The target was a Rieske domain-containing protein from Myxococcia.

Target sequence: MAEKRTEALRWVEIPIALPPSGRTETFSLGDLELLLCNASGTPYIVRDECPHVRTSMKGGVIRGTILECPLHGGLMDLRDGSPKGMPIRSSGTCFRVRAQGDRWQVGLPL

Starting minibinder sequence: SNHYIVLKTKDGTIEIPMPKKILEIMKGKLVVDPNGKEPPSIEAKTEKEAFKKLKEALKGVDPKMLKKGLEENGVDYDKIMRLVNQ

In silico complex, binder last:
Amino acid sequence: MAEKRTEALRWVEIPIALPPSGRTETFSLGDLELLLCNASGTPYIVRDECPHVRTSMKGGVIRGTILECPLHGGLMDLRDGSPKGMPIRSSGTCFRVRAQGDRWQVGLPL
Amino acid sequence: SNHYIVLKTKDGTIEIPMPKKILEIMKGKLVVDPNGKEPPSIEAKTEKEAFKKLKEALKGVDPKMLKKGLEENGVDYDKIMRLVNQ
């Protein structure tokens, strides 16, 4: 039921450029603190809140689609937020990303 | 599903899954692509104005049909109704 949440999305232009491959950059949309991740040319956006201790994951190492949180080394899959290595034990929040011309948009649930 | 209504505003685009049957009832109130390439849309300056226009377009739609159609497509009917009634 939760995974069948509304597909009604507000698509908003991402206000920053895609960082270089393997890098991350933070940005905010209202009260949402977000992390833009470039995994080998593919953008991923997650809530910038490590599922372990709720701190920023900016500067984390990206290997394939796996983000390593820089504080304690927990691993999370950027595709769906799933935990992939301790101390991350719960899922992070991922957002849909799409191309619009030569820019990117993030889909926010209503 | 490829059946959506699109609310186009200067602040962004809202895409709401909507059953085809309901879109047909609403189509006199929507901007419809004559080539069928783009989903039907509502254009407004702000999101609030877009939801006001959506409320107007929904007046011809039976509320029970709307609720069933939205929920079958994974859309929270109560949330949509709060937005159109803001």

All structures and binding effects described here came from computational prediction rather than measurement.

The first variant made the substitutions Y4F/E15Y/D76N in the binder. Y4 and D76 had no consistent target contact, while E15, on strand 2, paired its backbone with target L9, hydrogen-bonded to and lay against target W11, and formed a salt bridge with target R98. The variant scored far below the starting design, which remained the working design. No reliable binding arrangement emerged. Loss of the negative charge at position 15 was a plausible cause, though the three changes could not be separated.

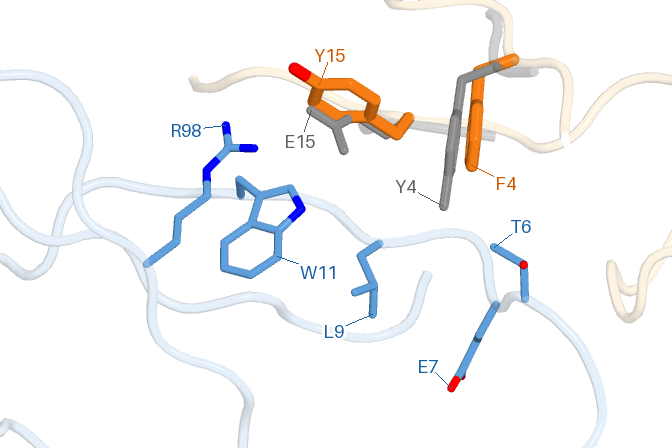
Binder E15Y and Y4F with target T6, E7, L9, W11 and R98, showing old side chains in gray, new ones in orange and target residues in blue. The close-ups each come from a single predicted structure, whose polar contacts are dashed; the text follows the consensus of the predictions, so the two can differ.

Next came T9V/G12A/I16V. Binder T9 had no regular partner on the target, G12 grazed target W11, and I16 rested on target A8. Predicted binding was far stronger, and this became the working design. A12 now lay against target R10, V16 only brushed A8, and V9 stayed out of the interface. Binder V75 gained contact with target T6, while binder I14 and K79 let go of target L110. The added methyl at position 12 may have improved packing and steadied the strand, but no substitution was tested alone.

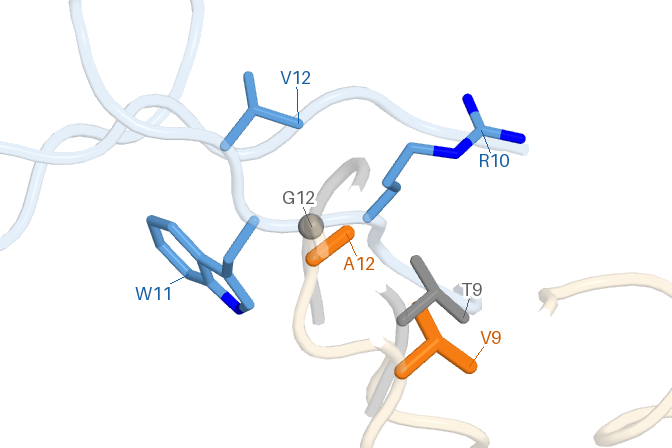
Binder G12A and T9V with target R10, W11 and V12.

I14M replaced a strand 2 isoleucine that leaned on target R10. The substitution was predicted to be damaging and was dropped. Methionine kept that contact and also reached target L110, so the contacts did not explain the result. A branched, strand-favoring side chain may have suited this site better than a flexible one.

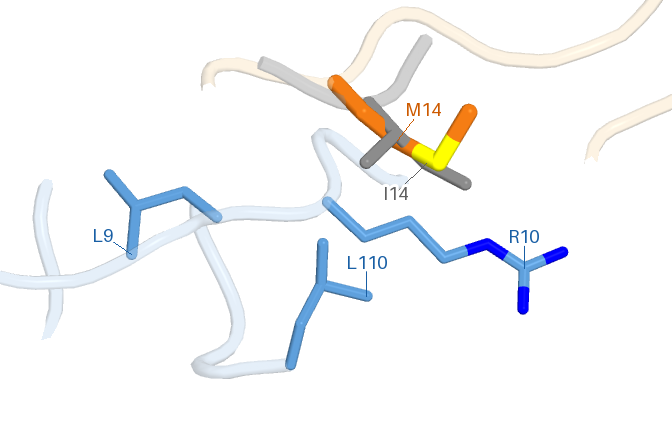
Binder I14M with target L9, R10 and L110.

D11Y/E15V/P17H altered a loop and strand 2. Binder D11 had skimmed target V12, and P17 had nestled against target T6, E7 and A8. In the working design, E15 formed salt bridges with both target R5 and R98, alongside its L9 and W11 contacts. Predicted binding was much weaker, and the variant was discarded. V15 kept the backbone pairing and W11 packing but lost both salt bridges and the hydrogen bond to W11. H17 exchanged proline's packing for a hydrogen bond to E7, and Y11 only grazed the target. The losses at either 15 or 17 could have been responsible.

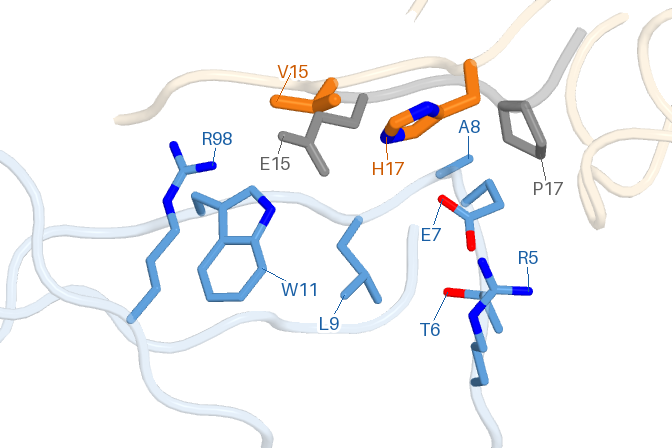
Binder E15V and P17H with target R5 through L9, W11 and R98.

In D11M/T13K/L83Q, the binder residues replaced were D11, at the edge of target V12; T13, paired through its backbone with target W11; and L83, on helix 4 against target L110. This combination scored well below the working design. M11 had no lasting contact, while K13 and Q83 kept the existing ones, leaving no obvious explanation. Polar glutamine may have been a poor partner for L110, or the lysine may have been unfavorable near target R98.

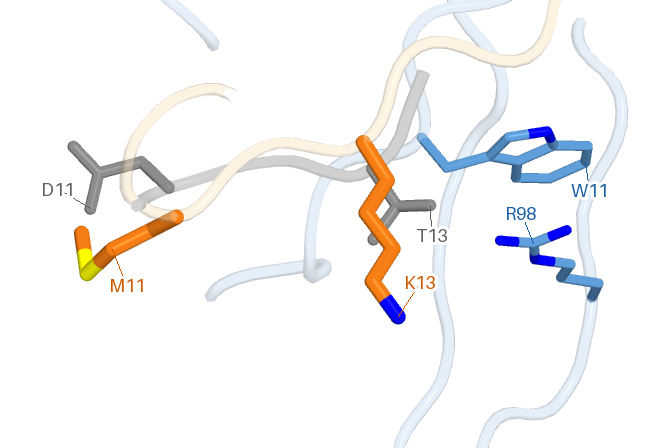
Binder T13K and D11M with target W11 and R98.

T13S removed a methyl group from the binder residue paired with target W11. It was predicted to be tolerated, but offered no clear gain and was not carried forward. Serine made the same backbone hydrogen bond, which suggested that the methyl contributed little.

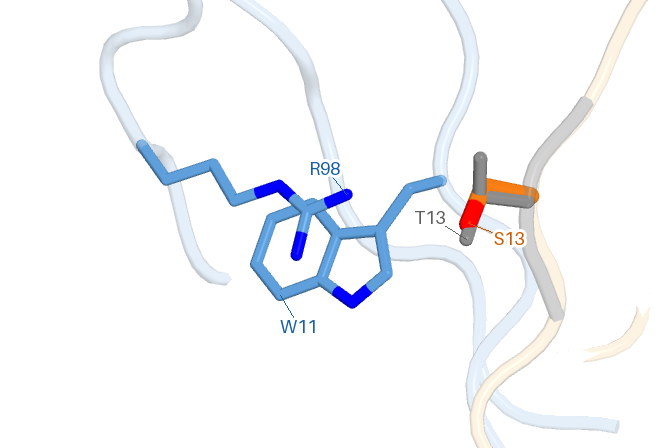
Binder T13S with target W11 and R98.

E15D shortened the acidic side chain that engaged target R5, R98 and W11. Predicted binding was essentially unchanged, and glutamate stayed. Aspartate retained the R5 salt bridge and the hydrogen bonds to target L9 and W11, but lost the R98 bridge and the packing on W11. Binder T13 picked up a hydrogen bond to R98, which may have compensated. Charge appeared to matter more here than exact length.

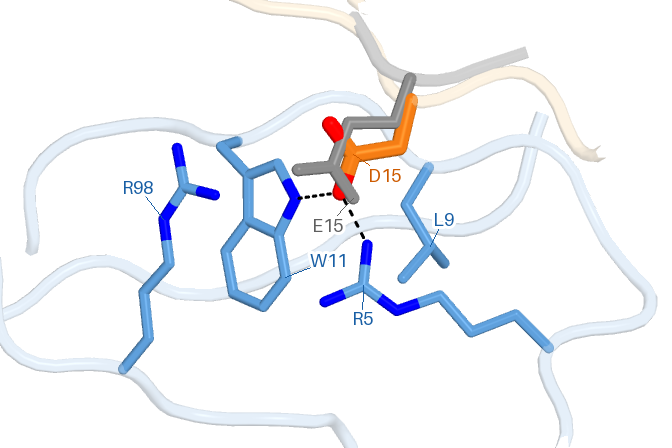
Binder E15D with target R5, L9, W11 and R98.

Y4H/A12M/F51N involved three parts of the binder. Y4 on strand 1 had brushed target R5, A12 on strand 2 had sat against target R10, and F51 on helix 2 had rested on target L110. The set was predicted to be severely damaging, and the binder could not be placed on the target with confidence. Asparagine may have disrupted hydrophobic packing, or methionine may have crowded R10, but there were no dependable contacts to check either idea against.

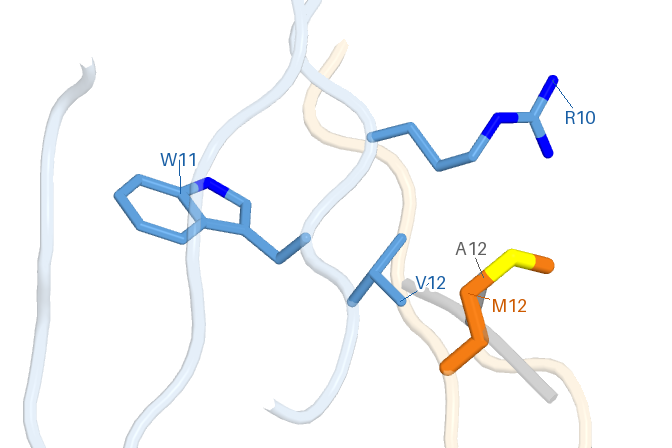
Binder A12M with target R10, W11 and V12.

L83R put a charged residue in place of the helix 4 leucine that met target L110. The variant scored far below the working design. Arginine made only glancing contact with L110, although binder K79 now lay against that residue and hydrogen-bonded to its backbone. The likely cost was the loss of a close nonpolar fit between two leucines, a reading also consistent with the earlier variant containing L83Q.

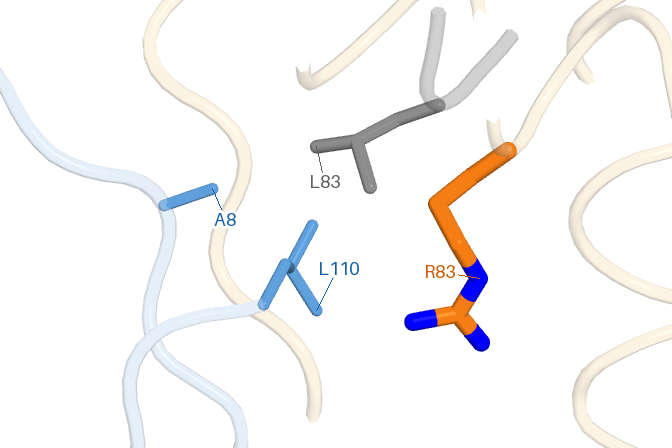
Binder L83R with target A8 and L110.

E47D shortened a helix 2 glutamate that formed a salt bridge with target R10. This substitution was predicted to be advantageous, and it joined T9V/G12A/I16V in the working design. Aspartate made the same bridge, so no new contact accounted for the gain. With one fewer rotatable bond, it may have given up less freedom on pairing with the arginine.

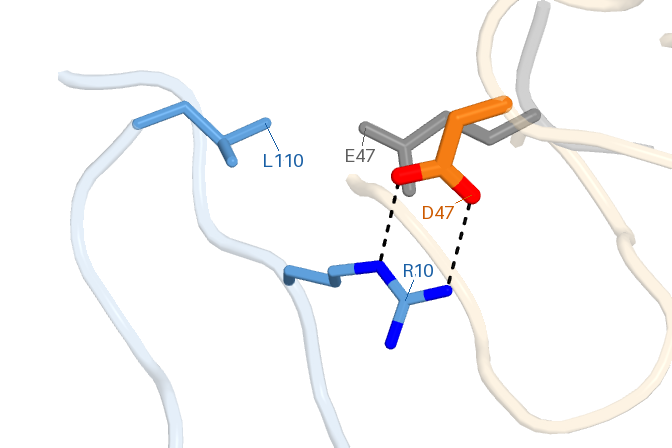
Binder E47D with target R10 and L110.

E38K reversed the charge of a binder loop residue with no persistent target contact. It scored about level with the new working design and was not kept. The lysine also stayed clear of the target, probably explaining the indifference. Contacts appeared elsewhere, including a salt bridge from binder K79 to target E7, without a net predicted benefit.

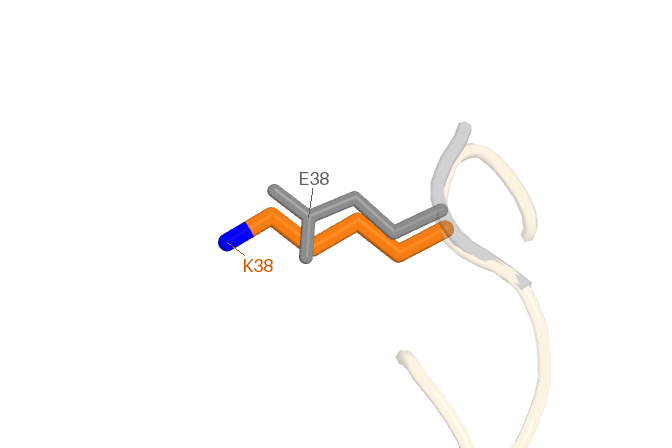
Binder E38K, with no target residue near enough to be drawn.

E15R reversed the charge of the strand 2 residue that bridged target R5 and R98 and hydrogen-bonded to target W11. Predicted binding became far weaker. R15 preserved the backbone pairing with target L9 and still lay on W11, but it lost both salt bridges and the W11 hydrogen bond, and it brought positive charge close to R98. Together with the tolerated aspartate, this pointed to a need for an acid at position 15.

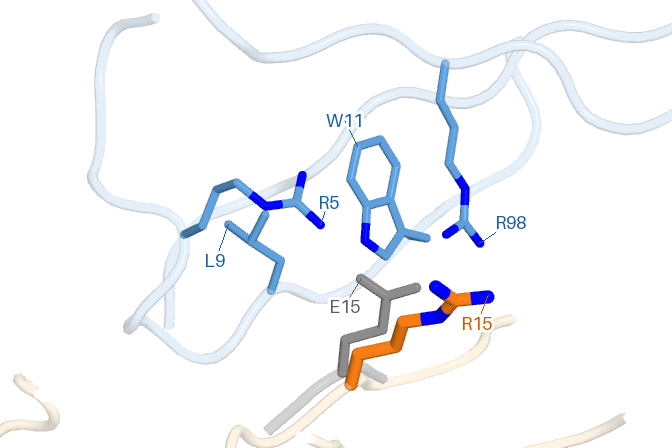
Binder E15R with target R5, L9, W11 and R98.

T13I/K21E/G60P changed the threonine paired with target W11, along with binder K21 in helix 1 and G60 in a loop, neither of which held a target contact. The combination was predicted to be tolerated, and the working design stayed as it was. I13 kept the backbone hydrogen bond, while E21 and P60 remained outside the interface. As with serine, position 13 seemed to act mainly through its backbone.

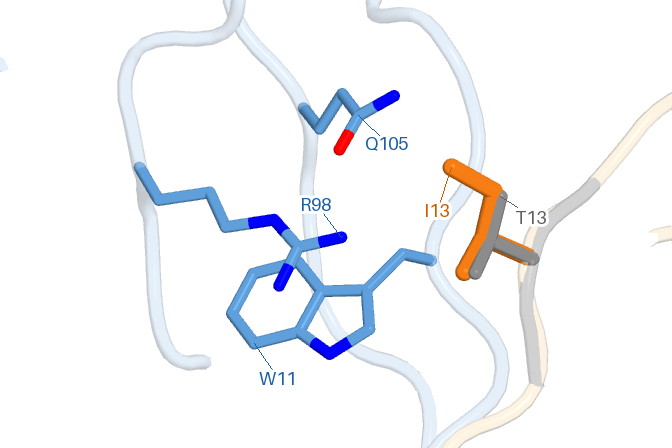
Binder T13I with target W11, R98 and Q105.

A12R/E15D/N73A followed. Binder A12 had rested against target R10, E15 had bridged target R5 and R98, and N73 on helix 3 had both packed against and hydrogen-bonded to target K4. The result scored far below the working design. R12 placed its positive charge near R10, A73 lost the K4 contacts, and binder F51 came away from target L110. D15 behaved as before. Since E15D alone had been tolerated in the previous working design, repulsion at position 12 and the loss at 73 were the likelier causes.

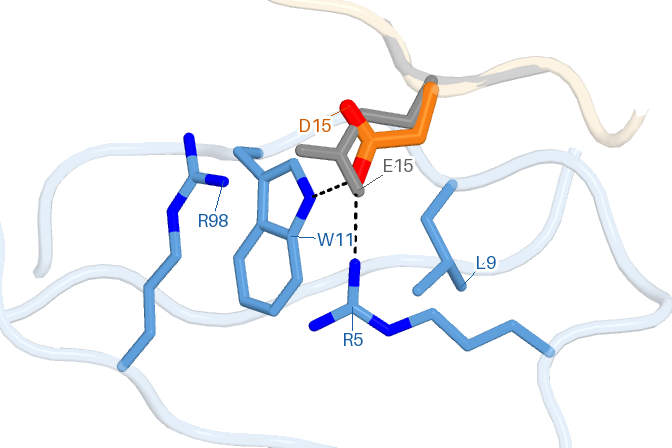
Binder E15D with target R5, L9, W11 and R98.

Y4L/I14V/K79E replaced binder Y4, in faint contact with target R5; I14, against target R10; and K79, on helix 4 without a stable target partner. These substitutions were predicted to be strongly damaging. V14 still met R10, L4 and E79 made no consistent contact, and binder V75 lost its hold on target T6, while binder R82 gained a hydrogen bond to the backbone of target L110. Such modest shifts did not explain so large a decline.

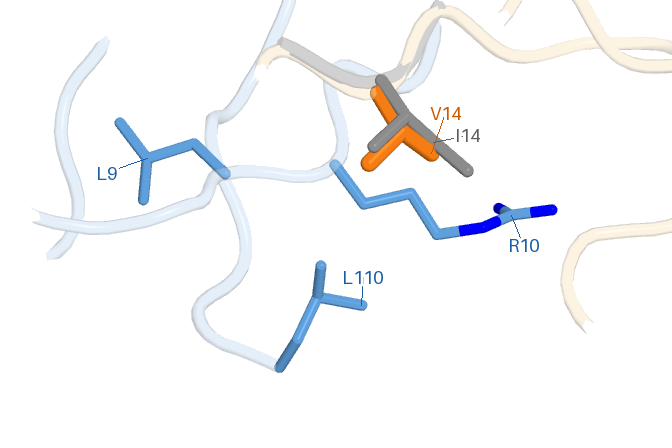
Binder I14V with target L9, R10 and L110.

A12M/G74T/L83F enlarged three binder residues: A12 against target R10, the loop residue G74 just reaching target T6, and L83 against target L110. Predicted binding was much weaker, and none was retained. M12 still lay on R10, F83 contacted target A8 as well as L110, and T74 grazed target K4 and T6, while binder V75 lost its packing on T6. The added bulk may have disturbed the fit, though no single substitution could be blamed.

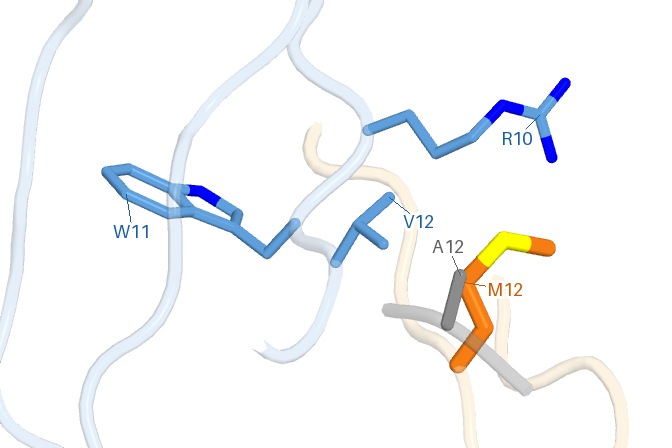
Binder A12M with target R10, W11 and V12.

The best design overall carried T9V/G12A/I16V/E47D. It scored far above the starting design, and its interface was predicted with confidence.

Final minibinder sequence: SNHYIVLKVKDATIEVPMPKKILEIMKGKLVVDPNGKEPPSIEAKTDKEAFKKLKEALKGVDPKMLKKGLEENGVDYDKIMRLVNQ

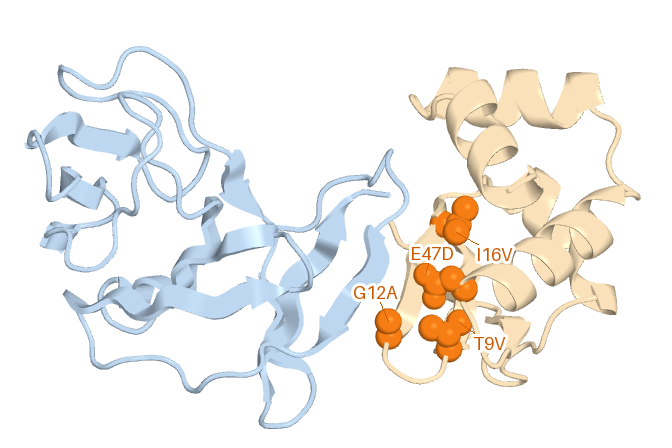
The whole final complex, with the target in pale blue, the binder in pale orange and side chains that differ from the start as orange spheres.

For this target, the predictions favored a binder whose strand 2 paired with the target strand, using the backbones of binder positions 13 and 15 to meet target W11 and L9. Position 13 accepted threonine, serine or isoleucine. The target's arginines called for acidic partners: glutamate or aspartate at binder position 15, near target R5 and R98, and preferably aspartate at 47, opposite target R10.

Around this pairing, the predictions favored nonpolar packing, with binder A12 and I14 against target R10, binder F51 and L83 against target L110, and binder P17 and V75 along the target loop from T6 to A8. Binder N73 added a hydrogen bond to target K4. Single substitutions supported keeping I14 and L83, whereas positions 12, 17, 51 and 73 changed only in combinations, and V75 was never varied. The clearest choices to avoid were arginine at 15 or 83 and methionine at 14. Less directly, the predictions also disfavored an uncharged residue at 15, a large side chain at 12, and polar replacements for the hydrophobic residues facing target L110.